Shaping a Helical Minibinder Against a Bleomycin Resistance Protein

The target is the bleomycin resistance protein of Streptomyces, which protects the cell by sequestering the antibiotic. Its site is a stretch of β-sheet and the adjoining loops, where aromatic side chains lie among charged ones.

Target sequence: MSAERAVPVLRVRDMDTSLPWYARLGFHPRWEHRFGPGFPRYAELARGPVRLHLSEHGGDAPPDGLVYLRLADPGAVAAEFGARLRDQPWGPEAELRDPDGNRLRVGPLDD

Starting binder, 63 residues: NPEEVEELRGDLRELRAQLRENDARFARAAARGMSDEERDYYEIRRRLIHLDIAEVRAALRAQ

Modelled complex:
Amino acid sequence: MSAERAVPVLRVRDMDTSLPWYARLGFHPRWEHRFGPGFPRYAELARGPVRLHLSEHGGDAPPDGLVYLRLADPGAVAAEFGARLRDQPWGPEAELRDPDGNRLRVGPLDD
Amino acid sequence: NPEEVEELRGDLRELRAQLRENDARFARAAARGMSDEERDYYEIRRRLIHLDIAEVRAALRAQ
């Protein structure tokens, strides 16, 4: 695996709240880190080849992140979250807000 | 609170041990040729252990 990639890191307050929310978007944890009880959690989530990180650590990811995701099924995602699909020059797009206010824009795959 | 301070110092010792082990595992894997994903995991875990250490040190300063 030698391809360059970007992995967004999003600030979350409570992994127990965030993980079920991101599972509805098709993201599941590949690994998690937590030193012990009372310590902040950190997780790498995957949906196919797409990776996101969620961090509870203070001073790591800033709050109110914004990520644009190109996914195969923007309509199905919009239906799952009750979000409106909006027509854009590049295709239909939905915007979601996670439990912590991070914004996820979901649009179609490239041509 | 002496009991909390001793607990935090124990956490710090354990975190420093985990950092050394992470670095040792990284070095052995690098010597055998590791994948990019394996390298990322060790590097990210190293950063997270440092964040945990910083949190424990801040808690000690507040004592």

The binder's first helix rests against the target's loop residue F35. Its second runs across the site, from the target's R30 and R51, over W31, H33 and Y42, to F39, P40, H57 and D60. Each step makes one or more swaps in the parent sequence, meaning the best binder so far. All structures and binding effects described here come from computation, and none has been measured.

With D11F+D40I+I44T in place, the binder is predicted to underperform the parent sequence. In the parent, D11 lies against the target's F35, D40 has no lasting partner, and I44 sits on the target's W31 and Y42. The swaps make two acidic positions hydrophobic and shrink the third side chain. The variant cannot be placed reliably on the target, so the cause remains open.

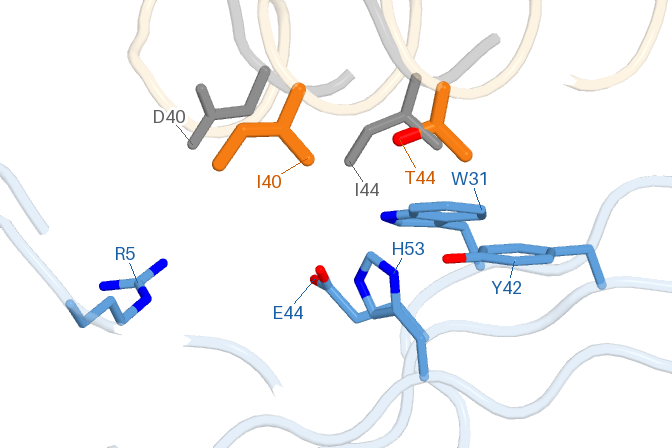
Binder swaps I44T and D40I near the target's R5, W31 and Y42, with old side chains gray, new ones orange and target residues blue. These views use one predicted model apiece and draw its polar contacts as dashes; some don't hold up in repeat predictions, and the text doesn't count them.

There is reason to expect that E37Q+D40A+L48Y makes binding much weaker. The binder's E37 forms salt bridges with the target's R30 and R51, which neutral glutamine cannot keep. Tyrosine may also be too large where L48 nestles against the target's H33 and Y42. No dependable bound structure emerges to test either idea.

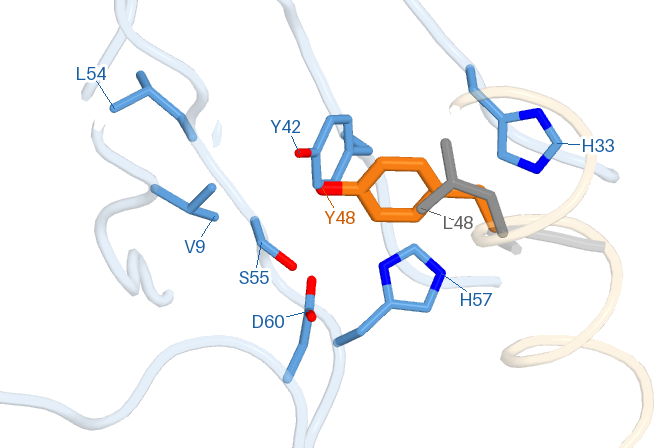
Binder swap L48Y, overlaid on the parent's pose, near the target's H33, Y42 and H57.

The binder bearing Q18D+E37A+I49L is modelled to engage the target far less tightly than the parent does, and its position is uncertain. Q18D puts a charge beside the target's F35, while I49L alters a residue that only grazes the target's H33. Binder position 37 again loses its acid, suggesting that the pairing with the arginines matters.

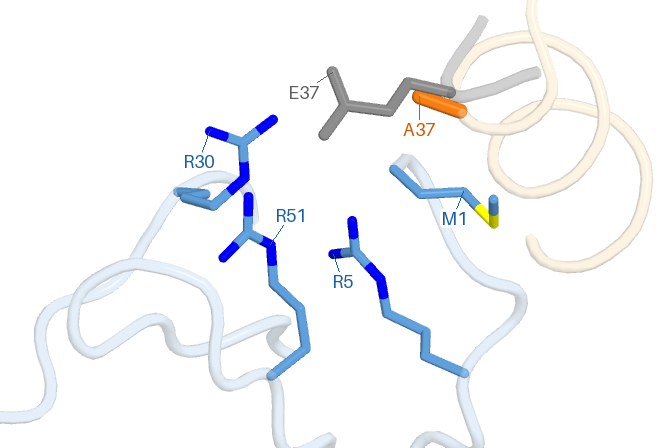
Binder swap E37A near the target's R5, R30 and R51.

Versus the parent sequence, the D11F variant is predicted to be about an equally good binder. Aspartate met only the target's F35, whereas phenylalanine also reaches F39, and the binder's D36 gains a hydrogen bond to the target's S2. A ring suits these aromatic neighbours, but the added contact brings no clear benefit, and the starting sequence remains the parent.

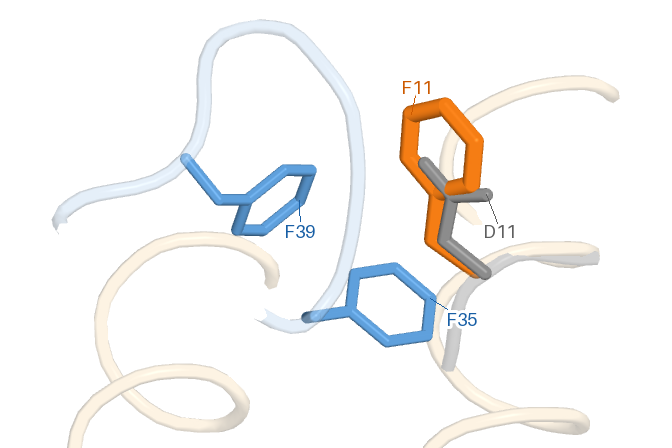
Binder swap D11F beside the target's F35 and F39.

The E37Y+Y41A+L48T+D52N variant shows far poorer predicted binding, with no settled placement. Besides giving up the salt bridges of E37, it strips away the Y41 ring that covers the target's W31 and shortens L48. It also neutralizes D52, which hydrogen-bonds to the target's H33 and H57. Any of these losses could contribute.

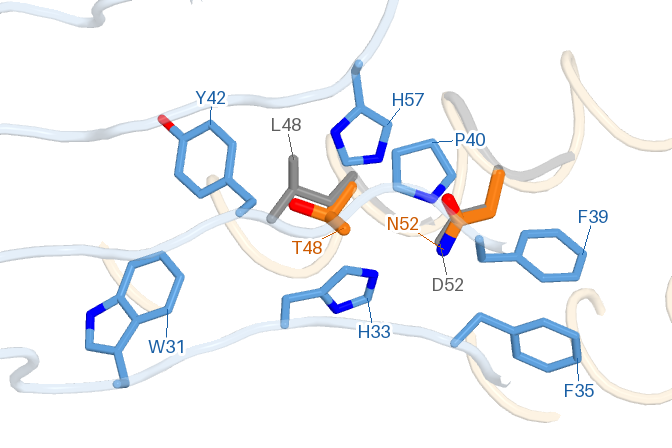
Binder swaps D52N and L48T, overlaid on the parent's pose, near the target's H33, Y42 and H57.

With Y41K+I44L+D52K in place, the modelled binder appears to fall far short of the parent. Both binder residues lying on the target's W31 change, and lysine cannot accept the histidine hydrogen bonds as D52 can. These are plausible costs, though the new contacts cannot be read with any certainty.

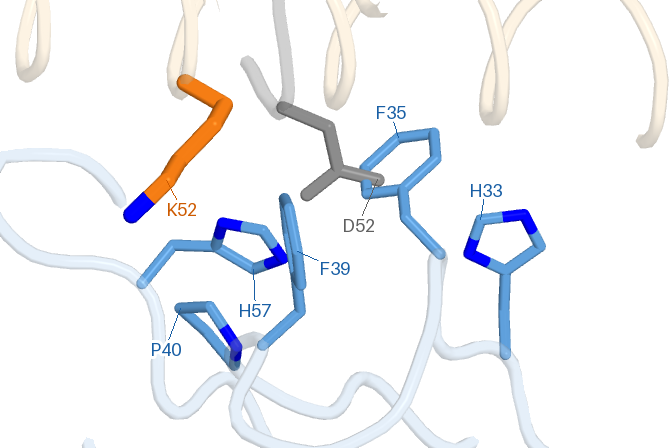
Binder swap D52K near the target's H33, F39 and H57.

There is reason to expect that D11F+E37D+I44T makes binding stronger, and this variant becomes the parent. The shorter acid at binder position 37 pairs with the target's R5 and R30 instead of R30 and R51. T44 keeps isoleucine's contacts with the target's W31 and Y42, F11 spans F35 and F39, and the binder's D36 bonds to the backbone of the target's S2. Since D11F alone made little difference, the gain probably involves E37D, I44T or the combination.

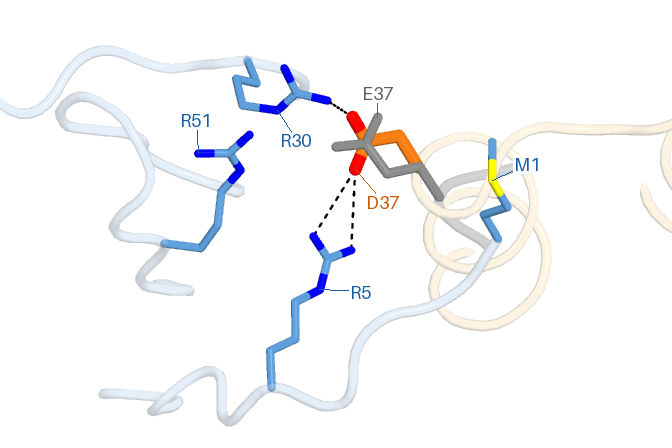
Binder swap E37D near the target's R5, R30 and R51.

The binder bearing L15F+Q18F+T44V+L48T is predicted to engage the target much less tightly than the new parent does. Two more rings may crowd the target's F35, and threonine offers its H33 and Y42 less hydrophobic surface than leucine did. Valine removes the hydroxyl at binder position 44. No trustworthy complex is available to separate these effects.

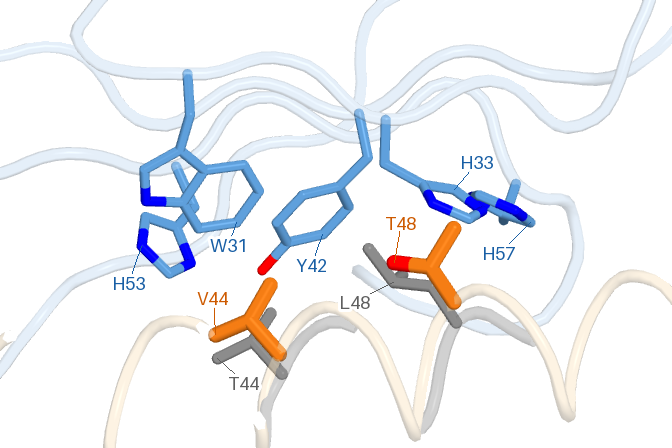
Binder swaps L48T and T44V, overlaid on the parent's pose, near the target's W31, H33 and Y42.

Versus the parent sequence, the L15V+D36E+R47E variant is expected to be by far the weaker binder. The binder's R47 hydrogen-bonds to the target's Y42 and pairs with its D60, so glutamate would turn attraction into repulsion. The other swaps shorten a side chain on the target's F35 and lengthen the one bonded to its S2. With the binding mode unresolved, charge reversal is only a likely suspect.

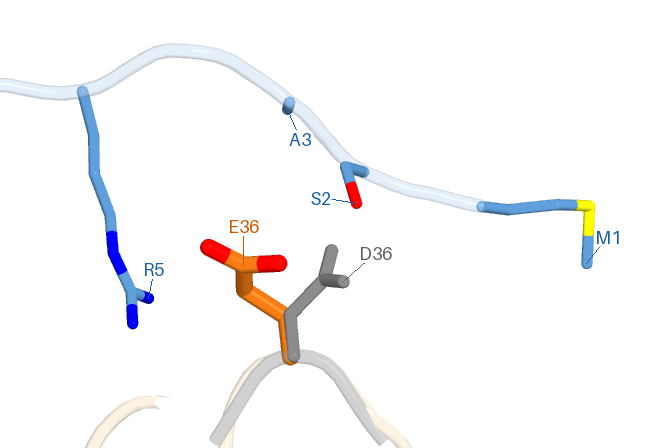
Binder swap D36E, overlaid on the parent's pose, near the target's S2, A3 and R5.

The R32E variant shows essentially unchanged predicted binding and is not kept. Neither arginine nor glutamate at this first-helix position stays in touch with the target, which probably explains why this charge reversal is tolerated.

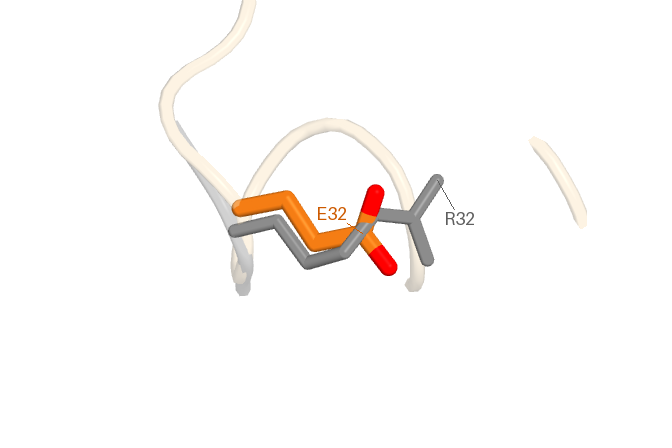
Binder swap R32E, with no target residue close enough to be drawn.

With L15F+D36P+L48V+E55I in place, the binder is computed to underperform the parent by a wide margin and finds no well-defined position. Proline lacks the carboxylate that D36 offers the target's S2, and valine may leave a gap over its H33 and Y42. The other swaps enlarge a side chain on the target's F35 and remove a charge beside its P40. Their individual effects are unknown.

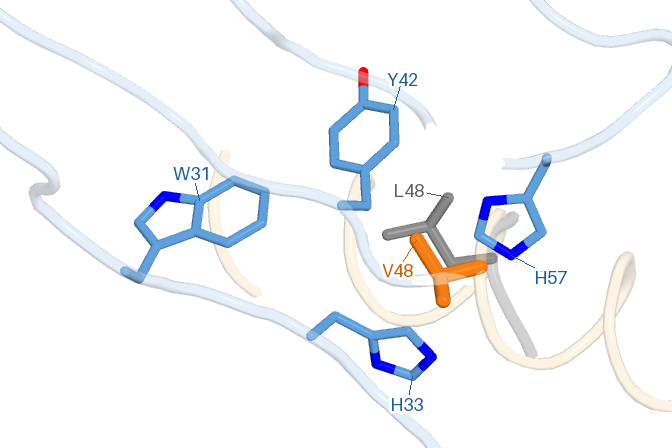
Binder swap L48V, overlaid on the parent's pose, near the target's H33 and Y42.

There is reason to expect that L15Y+Y41W+R45K+R47V makes binding much weaker. Larger rings now face the target's F35 and W31, while R45K is a mild change at the edge of its H33. Valine can make neither of R47's polar links, which may again be costly, although the predicted complex is too uncertain to confirm it.

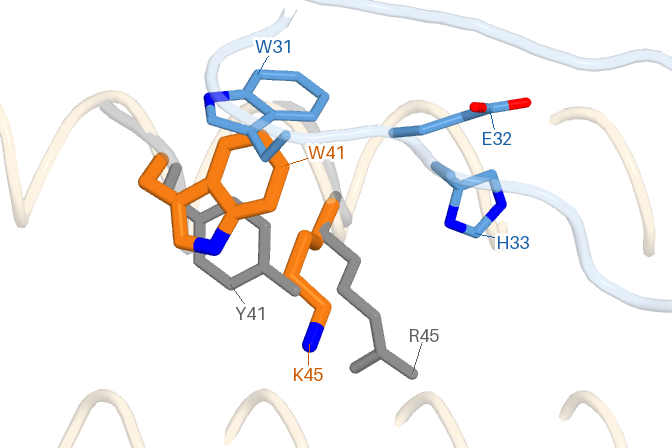
Binder swaps Y41W and R45K, overlaid on the parent's pose, near the target's W31 and H33.

The binder bearing F11D+E14R+R45G is modelled to engage the target far less tightly than the parent does. The swapped positions keep their neighbours on the target: F35 and F39 for position 11, F35 for 14 and, marginally, H33 for 45. Farther away, the binder's D36 loses its bond to the target's S2, and its D40 loses a salt bridge that the parent makes with the target's R5. Glycine may loosen the second helix, but the local contacts do not explain so large a drop.

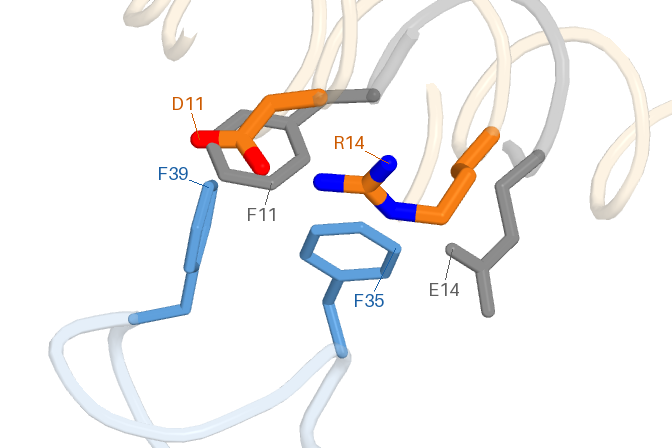
Binder swaps F11D and E14R beside the target's F35 and F39.

Versus the parent sequence, the R45H+D52F+V56L variant is predicted to be much the weaker binder, with no convincing docked arrangement. Phenylalanine cannot make D52's hydrogen bonds to the target's H33 and H57, and leucine adds bulk against its F39. The binder's R45 only brushes the target, so the other two swaps seem likelier causes.

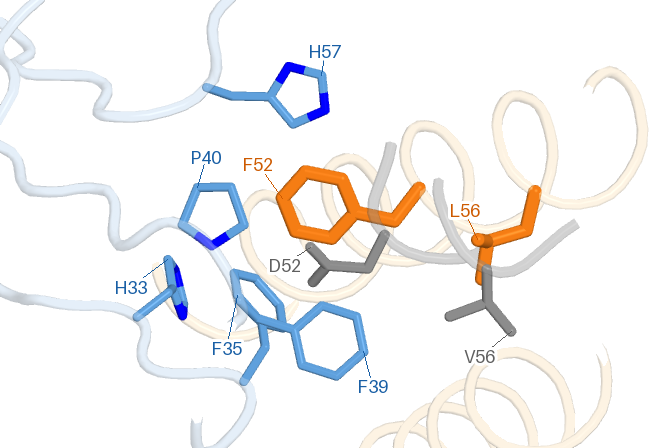
Binder swaps D52F and V56L near the target's H33, F39 and H57.

The E55I variant shows better predicted binding and becomes the parent. Glutamate lay against the target's P40 alone, whereas isoleucine contacts both P40 and F39. A nonpolar side chain probably suits these rings better than a charge does. The swap stands alone here, so its earlier appearance in a poor variant evidently reflected its companions.

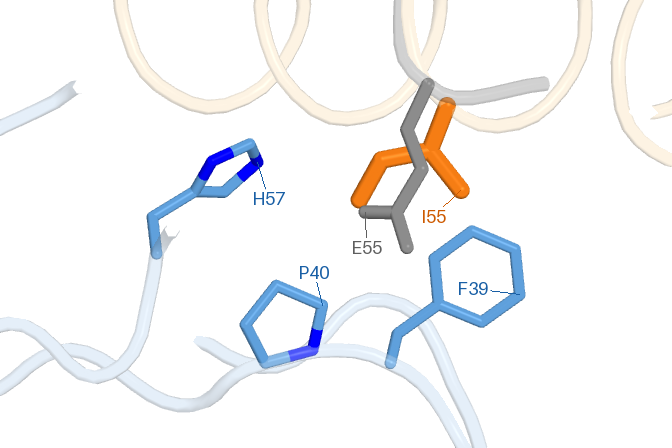
Binder swap E55I near the target's F39, P40 and H57.

With Q18H+E38D+D40I+R45K in place, the binder is predicted to outbind the parent, and all four swaps are carried forward. H18 stays on the target's F35, and D38 remains clear of the interface. I40 trades a salt bridge with the target's R5 for packing against it, and K45 settles more fully on the target's H33. The binder's D37 and T44 gain packing on the target's R30 and H53, respectively. A closer overall fit may be responsible. D40I also belonged to the weaker variant of the first step, so its effect may depend on its surroundings.

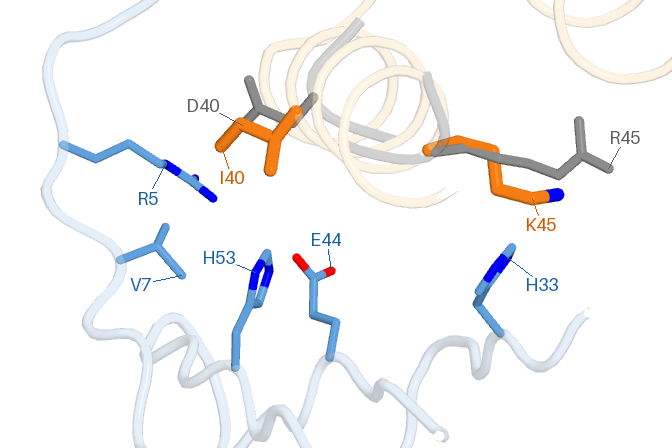
Binder swaps D40I and R45K near the target's R5, V7, H33 and H53.

There is reason to expect that H18N+A31R+R32E+I55M makes binding neither much stronger nor much weaker, so the parent stays. Asparagine only skims the target's F35, and binder positions 31 and 32 remain out of contact. Methionine keeps the target's P40 but loses F39, hinting that nonpolar character at position 55 matters more than that particular contact.

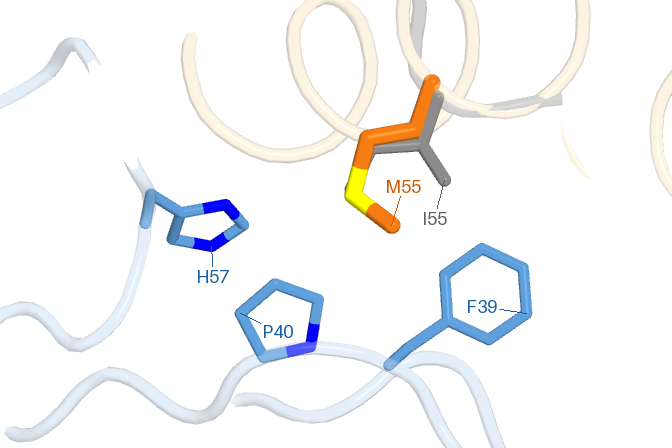
Binder swap I55M near the target's F39, P40 and H57.

The best design carries D11F+Q18H+E37D+E38D+D40I+I44T+R45K+E55I. It has a confidently modelled interface and is predicted to bind far better than the starting binder.

Final binder: NPEEVEELRGFLRELRAHLRENDARFARAAARGMSDDDRIYYETKRRLIHLDIAIVRAALRAQ

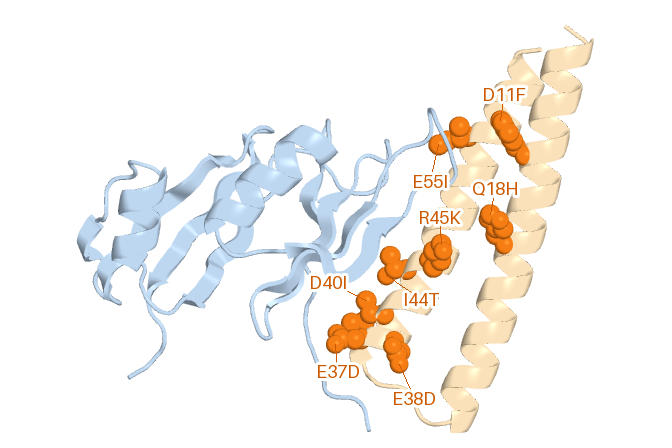
The final complex, with the target pale blue, the binder pale orange and side chains that differ from the start as orange spheres.

The predictions favor a binder that covers the target's rings and answers its charges. An acid belongs at binder position 37, where the final aspartate pairs with the target's R5, R30 and R51 despite lying near the target's E44. The binder's R47 links to the target's Y42 and D60, and its D52 to H33 and H57. Between these polar anchors, the binder's Y41, T44 and L48 cover the target's W31, H33 and Y42, flanked by I40 and K45. The binder's F11, L15, I55 and V56 give nonpolar cover to the target's F35, F39 and P40, and isoleucine at 55 is the only gain traced to a single swap.

The predictions argue against removing the acid at binder position 37, replacing R47 or D52, and resizing L15, Y41 or L48. These cautions are provisional, because each such swap came with others. Binder position 32, away from the target, appears to accept either charge.